# Mutating a nanobody against UPF0102 protein ENL23_02985

The target is UPF0102 protein ENL23_02985, from unclassified Candidatus Bipolaricaulota.

Target sequence: MNRRERIGKEGERAACEYLHKEGYSLIERNWRCPFGEIDIIARDGDTLAFVEVKRRSRSGYGGAEGALTLHKQRRIVAAARMYLSQVESDLPVRFDLVAIEKGRLSLFKSAFELEDRCTPTL

Starting nanobody, numbered sequentially along the chain: QVQLQESGGGLVQPGGSLRLSCAASGTTVGINGMGWYRQAPGKERELVASIYSSGLTDYAESVEGRFTISRDNVKNTLYLQMNSLKPEDTAMYYCRDKTHGSWGQGTQVTVSS

Structure prediction before any mutation:
């Protein structure tokens, strides 16, 4: 295991511990499908949370929540839709972010939403 | 519907070993997040070990290095190998399908000096 992989695994472990202290019950880690992957799937009470763990250096804009690109968000949503179809869950869903900046962990609930395309646009 | 049946509990001396089994139906052990939990008298149920669909595993700090969670996808069965048992490991042990939130009936593990 190289240094970068070890540091990444340490960050994910810290995020899991942090979420546990925040009352989450972990269901899946590194869940993968052809459309993408989800770092953590967990329950926060009756809500099914899809959690992205993001480590930031000194260059992030708007803190950790500003670091998720629309492309990354779309991949997480696509993976979540695949997961939901496999497990046939009716729970409310939420997309959360755990940001790690210089050893500080922050939780952002509802960091982004499922896109709704019912409203016409350009 | 998910059904989970634990077995393999019993009375054991400190330092001994037990292997718990959880036979599952109505769920696929290899596809769903699975876990072992325990509840000692007067305490809340606590997570002991998890195995995720990815194959990753997590352990409670109190059991790391002594317990091993595993699965047999052909038998659709979850296991917990418990080594170097201590009196504080005495509890009712529960298998859980974490994806669906289903629990087994539990199997008692008693470690007495």
């Amino acid at each position: 295991m190289n240094r970068r992989e070890r540091i990444g695994k340490e960050g994910e472990r810290a995020a899991c511990e942090y979420l546990h202290k925040e009352g989450y019950s972990l269901i899946e880690r590194n869940w993968r499908c052809p459309f993408g992957e989800i770092d953590i799937i967990a329950r926060d009470g009756d809500t099914l949370a899809f959690v992205e763990v993001k480590r930031r250096s000194r260059s992030g804009y708007g803190g950790a929540e500003g670091a998720l690109t629309l492309h990354k968000q779309r991949r997480i949503v696509a993976a979540a839709r695949m997961y939901l179809s496999q497990v046939e869950s009716d729970l409310p869903v939420r997309f959360d972010l755990v940001a790690i900046e210089k050893g500080r962990l922050s939780l952002f609930k509802s960091a982004f939403e499922l896109e709704d395309r019912c409203t016409p646009t350009l | 519907q998910v059904q989970l049946q634990e077995s393999g509990g019993g009375l054991v001396q400190p330092g001994g070993s037990l292997r718990l089994s959880c036979a599952a139906s109505g769920t696929t052990v290899g596809i769903n997040g699975m876990g072992w939990y325990r509840q000692a008298p007067g305490k809340e149920r606590e997570l002991v070990a998890s195995i995720y669909s990815s194959g990753l595993t997590d352990y409670a700090e109190s059991v790391e290095g002594r317990f091993t969670i595993s699965r047999d996808n052909v038998k659709n069965t979850l296991y917990l190998q418990m080594n170097s048992l201590k009196p504080e490991d005495t509890a009712m042990y529960y298998c859980r399908d974490k994806t669906h939130g289903s629990w087994g009936q539990g199997t008692q593990v008693t470690v007495s000096s």

None of these binders has been made or tested, and all structures and outcomes are computed predictions.

## Y52L+S53D

In this binder, Y52L+S53D is predicted to reduce binding sharply. Both positions lie in CDR2, where Y52 rests against the target's strand residues I27, E28 and R29, and S53 hydrogen-bonds to E28. The candidate has no reliable binding pose. Leucine gives up the broad aromatic ring and aspartate puts an acid beside an acid, but this candidate cannot separate the effects.

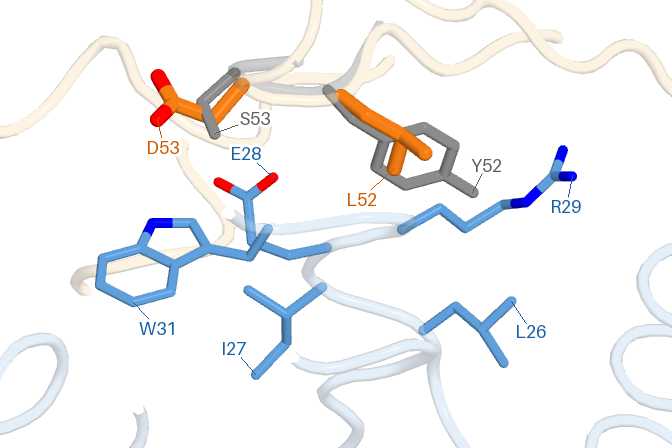
Y52L+S53D overlaid on the earlier pose near target I27, E28 and R29, with old side chains gray, new ones orange and target residues blue. Dashes in these pictures mark polar contacts in a single prediction; the discussion ignores those that don't recur across predictions.

## G33N

The modelled interaction between the target and the G33N variant suffers badly. In CDR1, G33 makes a backbone hydrogen bond with the target's E28, and with asparagine there the binder finds no convincing placement. Glycine lets a backbone approach closely and bend in unusual ways, so a side chain may crowd or distort this contact.

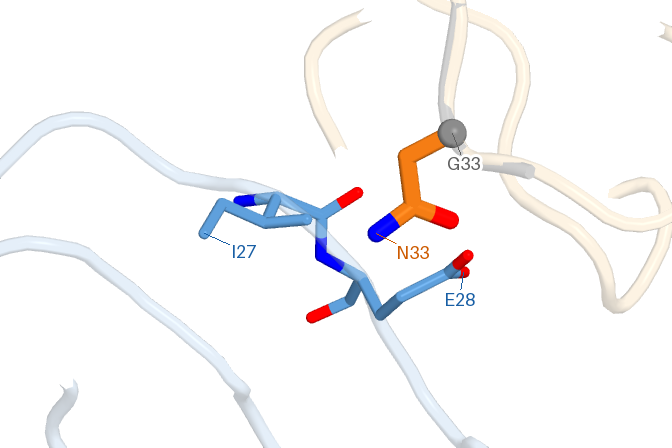
G33N overlaid on the earlier pose, with target I27 and E28.

## S53D

In our computational screen, S53D alone is predicted to weaken binding greatly. The binder's serine engages the target's E28 through both backbone and side-chain hydrogen bonding, whereas the aspartate version yields no dependable pose. Swapping a hydroxyl donor for a negative charge next to glutamate probably turns attraction into repulsion. This could account for the first candidate's result, leaving the effect of Y52L unknown.

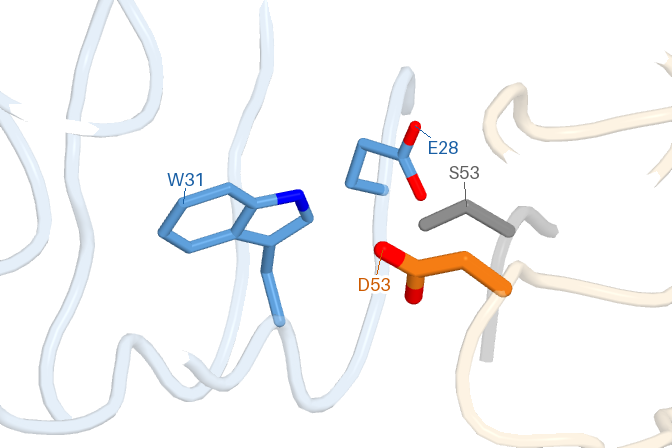
S53D with target E28 and W31.

## R96T

Introduced into the binder, R96T gives a predicted affinity that is improved. This CDR3 arginine only grazes the target's S25, and threonine makes no lasting contact with the target, so the contacts do not explain the gain. A shorter, uncharged residue may help the loop settle. R96T is carried forward in the best design so far.

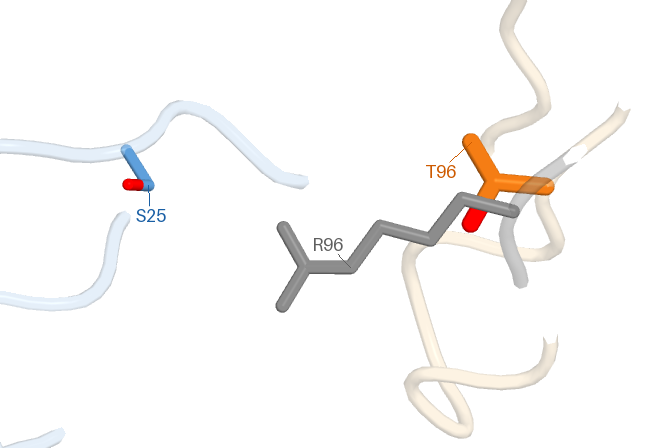
R96T with target S25.

## T99N

The computed verdict for T99N is an improvement. In CDR3, T99 leans on V87 in a target helix. Asparagine keeps that contact and also lies against the target's E28 and Y83, hydrogen-bonding to both. Its amide can donate and accept hydrogen bonds, which seems to suit a spot where an acid and a tyrosine hydroxyl are within reach. T99N joins R96T in the best design so far.

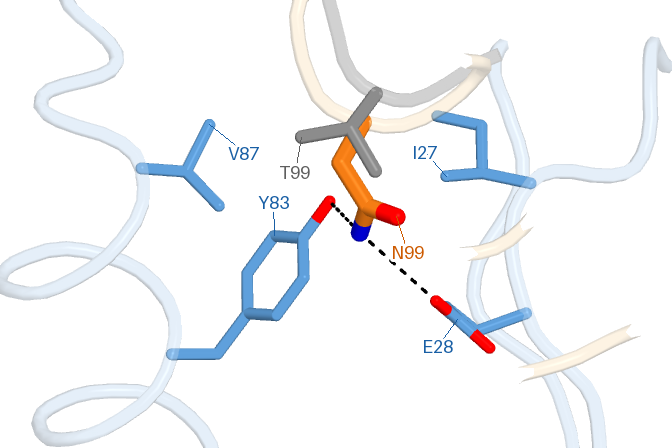
T99N with target I27, E28, Y83 and V87.

## L56Q+T57V

Carrying L56Q+T57V, the binder is expected to attach to the target less firmly. In CDR2, L56 sits against the target's R29 and N30. Glutamine still rests on R29 and forms a hydrogen bond with N30, while position 57 only brushes R29 as either threonine or valine. These modest changes do not clearly explain the loss, and either mutation could be responsible. Neither is kept.

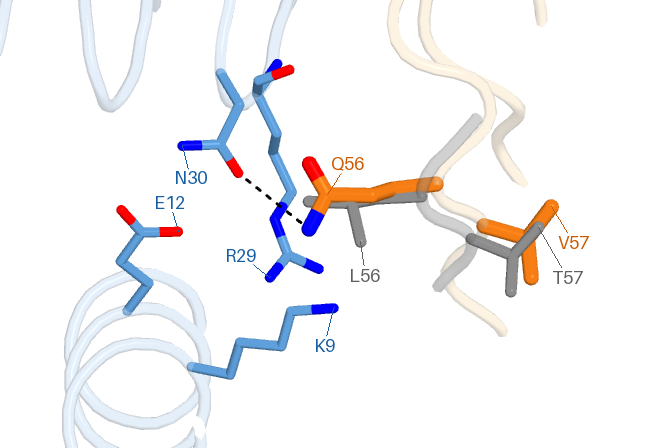
L56Q+T57V with target K9, E12, R29 and N30.

## L56E

In this binder, L56E does not appreciably alter predicted binding. Glutamate replaces leucine's packing with a salt bridge to the target's R29 and a hydrogen bond to N30, but it also comes close to the target's negatively charged E12. The new attractions may be offset by that repulsion and the lost packing. The best design so far keeps L56.

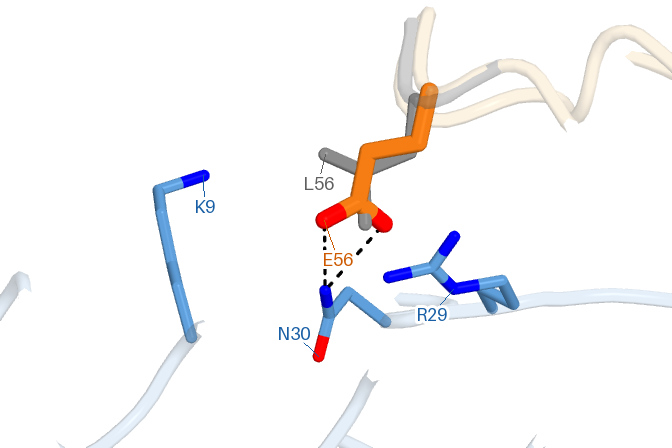
L56E with target K9, R29 and N30.

## Y52A+S54Y

The predicted interaction between the target and the Y52A+S54Y variant suffers severely. Alanine removes the binder ring that covers target residues I27 to R29. Tyrosine replaces the small S54, which hydrogen-bonds to the backbone of the target's R29 and nestles against N30. No trustworthy pose emerges. A hollow at one position and excess bulk at the other are both plausible causes.

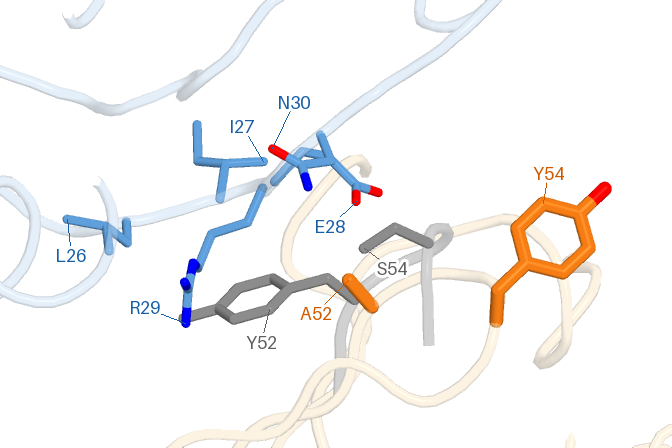
Y52A+S54Y overlaid on the earlier pose, with target residues L26 to N30.

## G33D+Y52F

Our screen predicts that G33D+Y52F weakens binding drastically, and the model cannot place this binder with confidence. Phenylalanine preserves the ring that meets the target's I27, E28 and R29, losing only the hydroxyl. Aspartate adds bulk and negative charge where the binder's backbone bonds to E28. Given the G33N result, G33D is the likelier culprit, although Y52F is not tested alone.

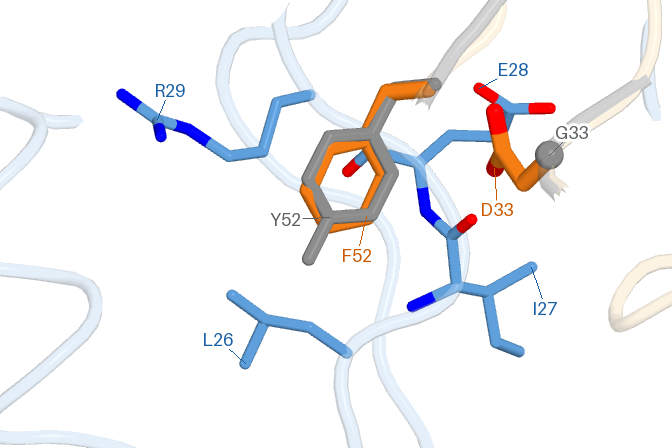
G33D+Y52F overlaid on the earlier pose, with target residues L26 to R29.

## L56Y+K98S

With L56Y+K98S, the binder's computed affinity is heavily compromised. K98 in CDR3 normally lies along the target's I27 and hydrogen-bonds to the backbone of L26, and serine is probably too short to do the same. Tyrosine, meanwhile, brings a large ring to where L56 meets the target's R29 and N30. With no credible pose and both mutations made together, the loss cannot be assigned to one.

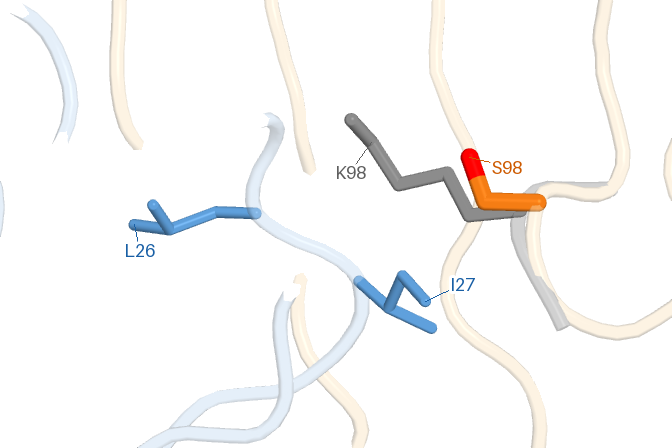
K98S overlaid on the earlier pose, with target L26 and I27.

## Y52R

In prediction, Y52R is a major setback. The binder loses the tyrosine spanning the target's I27, E28 and R29, and no well-defined pose remains. Arginine could in principle pair with E28, but it would also be near the positive R29. A flexible, charged chain seems a poor substitute for a flat ring on this stretch of strand.

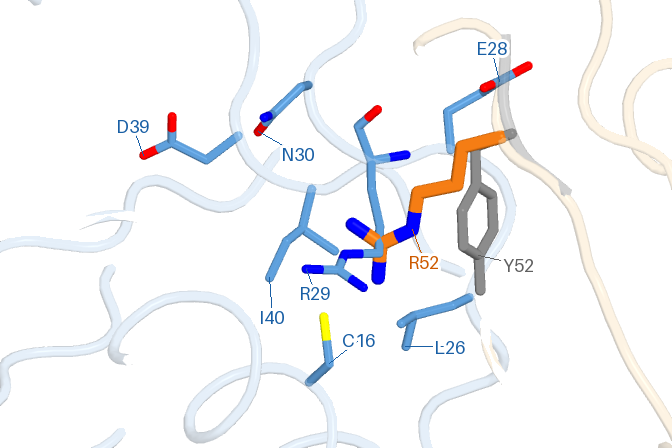
Y52R overlaid on the earlier pose, with target residues including L26, E28, R29 and N30.

## S54T+N99F

Carrying S54T+N99F, the binder is predicted to hold the target less firmly. T54 loses serine's hydrogen bond to the target's R29 backbone and only skims residues R29 to R32. F99 packs against the target's I27, L48, V87, S89 and L91, but gives up asparagine's hydrogen bonds to E28 and Y83. The largely hydrophobic new contacts apparently do not make up for the lost polar ones, though each mutation's share is unknown.

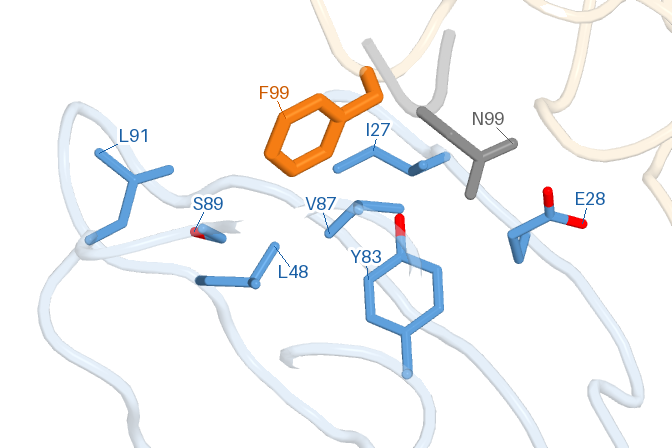
N99F with target residues including I27, E28, Y83, V87 and L91.

## Y52R+L56F

In this binder, Y52R+L56F reduces modelled binding steeply. The mutations replace the CDR2 side chains that cover the target from I27 to N30, and the resulting pose is too uncertain to interpret. Y52R already has a similar effect alone. Phenylalanine at 56 offers no rescue, but we learn little about how it would fare by itself.

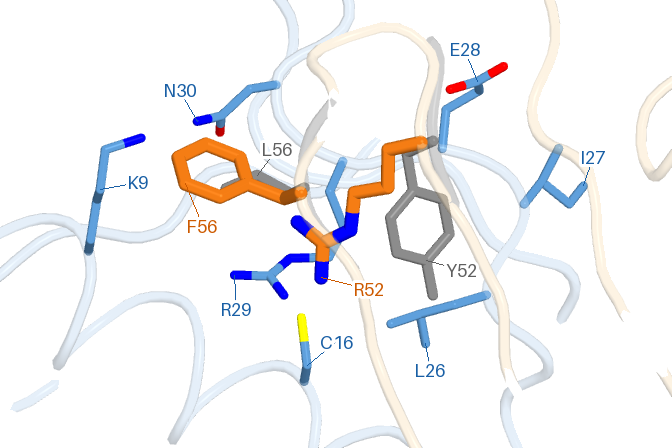
Y52R+L56F overlaid on the earlier pose, with target residues including I27, E28, R29 and N30.

## S54Y

The computed interaction between the target and the S54Y variant suffers greatly. Serine's hydrogen bond to the target's R29 backbone and its contact with N30 disappear. Tyrosine instead lies against the target's W31 and R32, bonding to the R32 backbone. New contacts need not be equivalent ones: together with the T54 candidate, this suggests that a small residue bonded to R29 fits best.

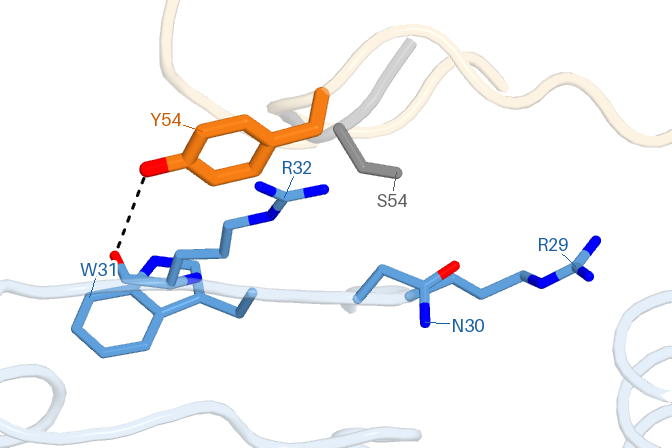
S54Y with target R29, N30, W31 and R32.

## D58Y

In our screen, D58Y is predicted to weaken binding dramatically. D58 in CDR2 forms a salt bridge with the target's R29, and the tyrosine variant has no reliable pose. Although aromatic rings can stack against arginine, this site appears to favor a compact negative partner. The best design so far still carries only R96T and T99N.

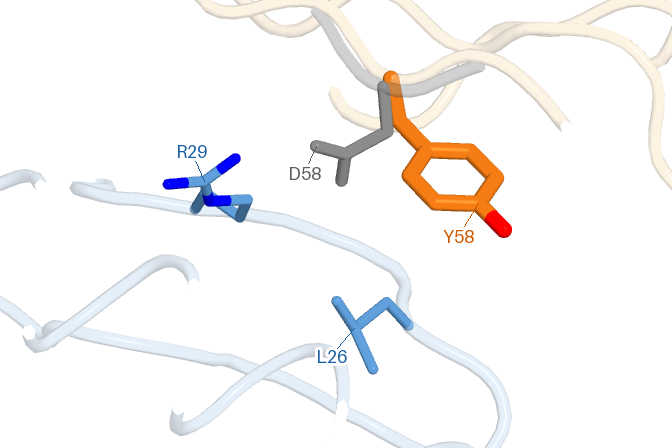
D58Y overlaid on the earlier pose, with target L26 and R29.

## I31L+N32Y

Introduced together, I31L+N32Y give a predicted affinity that is improved. Both original CDR1 residues make only glancing contact with the target's E28. L31 remains peripheral, brushing E28 and Q86, while Y32 settles against the target's helix at Q86 and V87. The binder's N99 also gains contact with the target's I27. The added tyrosine packing is an appealing explanation, but neither mutation is tested alone. Both are kept.

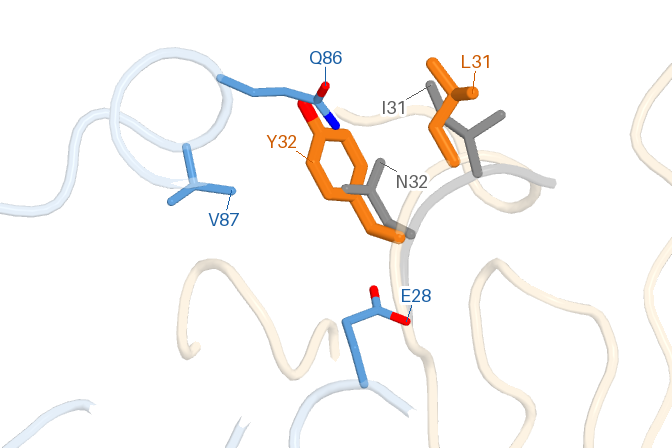
I31L+N32Y with target E28, Q86 and V87.

## The final design

The best design overall carries I31L+N32Y+R96T+T99N. It is predicted to bind far better than the starting nanobody, and its interface is modelled with confidence.

Final sequence: QVQLQESGGGLVQPGGSLRLSCAASGTTVGLYGMGWYRQAPGKERELVASIYSSGLTDYAESVEGRFTISRDNVKNTLYLQMNSLKPEDTAMYYCTDKNHGSWGQGTQVTVSS

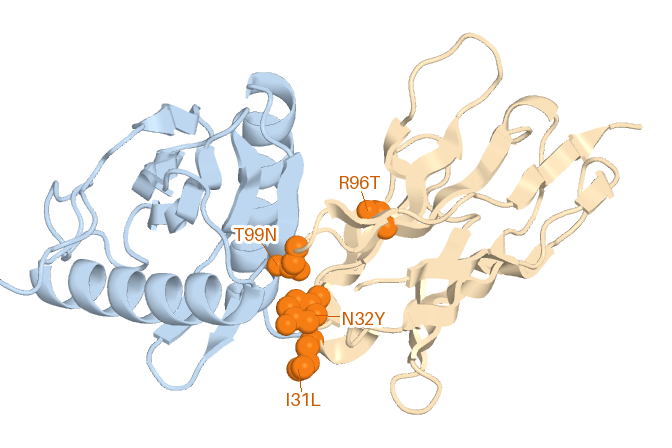
The whole final complex, with the target pale blue, the binder pale orange and side chains that differ from the start as orange spheres.

## What this target wants from a binder

The predictions favor a binder built around the target's strand from L26 to R29. E28 takes hydrogen bonds from the binder's G33 backbone, S53 and N99, which calls for glycine at 33 and small, neutral donors at 53 and 99. R29 is served by an acid at 58 and a small hydroxyl at 54 that reaches its backbone. A tyrosine ring at 52 covers the strand, while the long K98 lies along I27 and reaches the L26 backbone.

The modelled gains come from outside CDR2. Asparagine at binder position 99 links the strand to the target's Y83 and V87, and tyrosine at 32, paired with L31, covers Q86 and V87. Threonine is preferred to arginine at 96, for reasons the contacts leave open. Position 56 accepts leucine or glutamate about equally. The final model also shows a salt bridge from framework E64 to the target's R13, which no mutation probes.

The predictions argue against giving binder position 33 a side chain, placing an acid at 53 beside the target's E28, putting arginine at 52, adding bulk at 54, or trading the charge at 58 for an aromatic ring. They favor preserving the polar contacts to E28 and R29 while extending the interface onto the neighboring helix.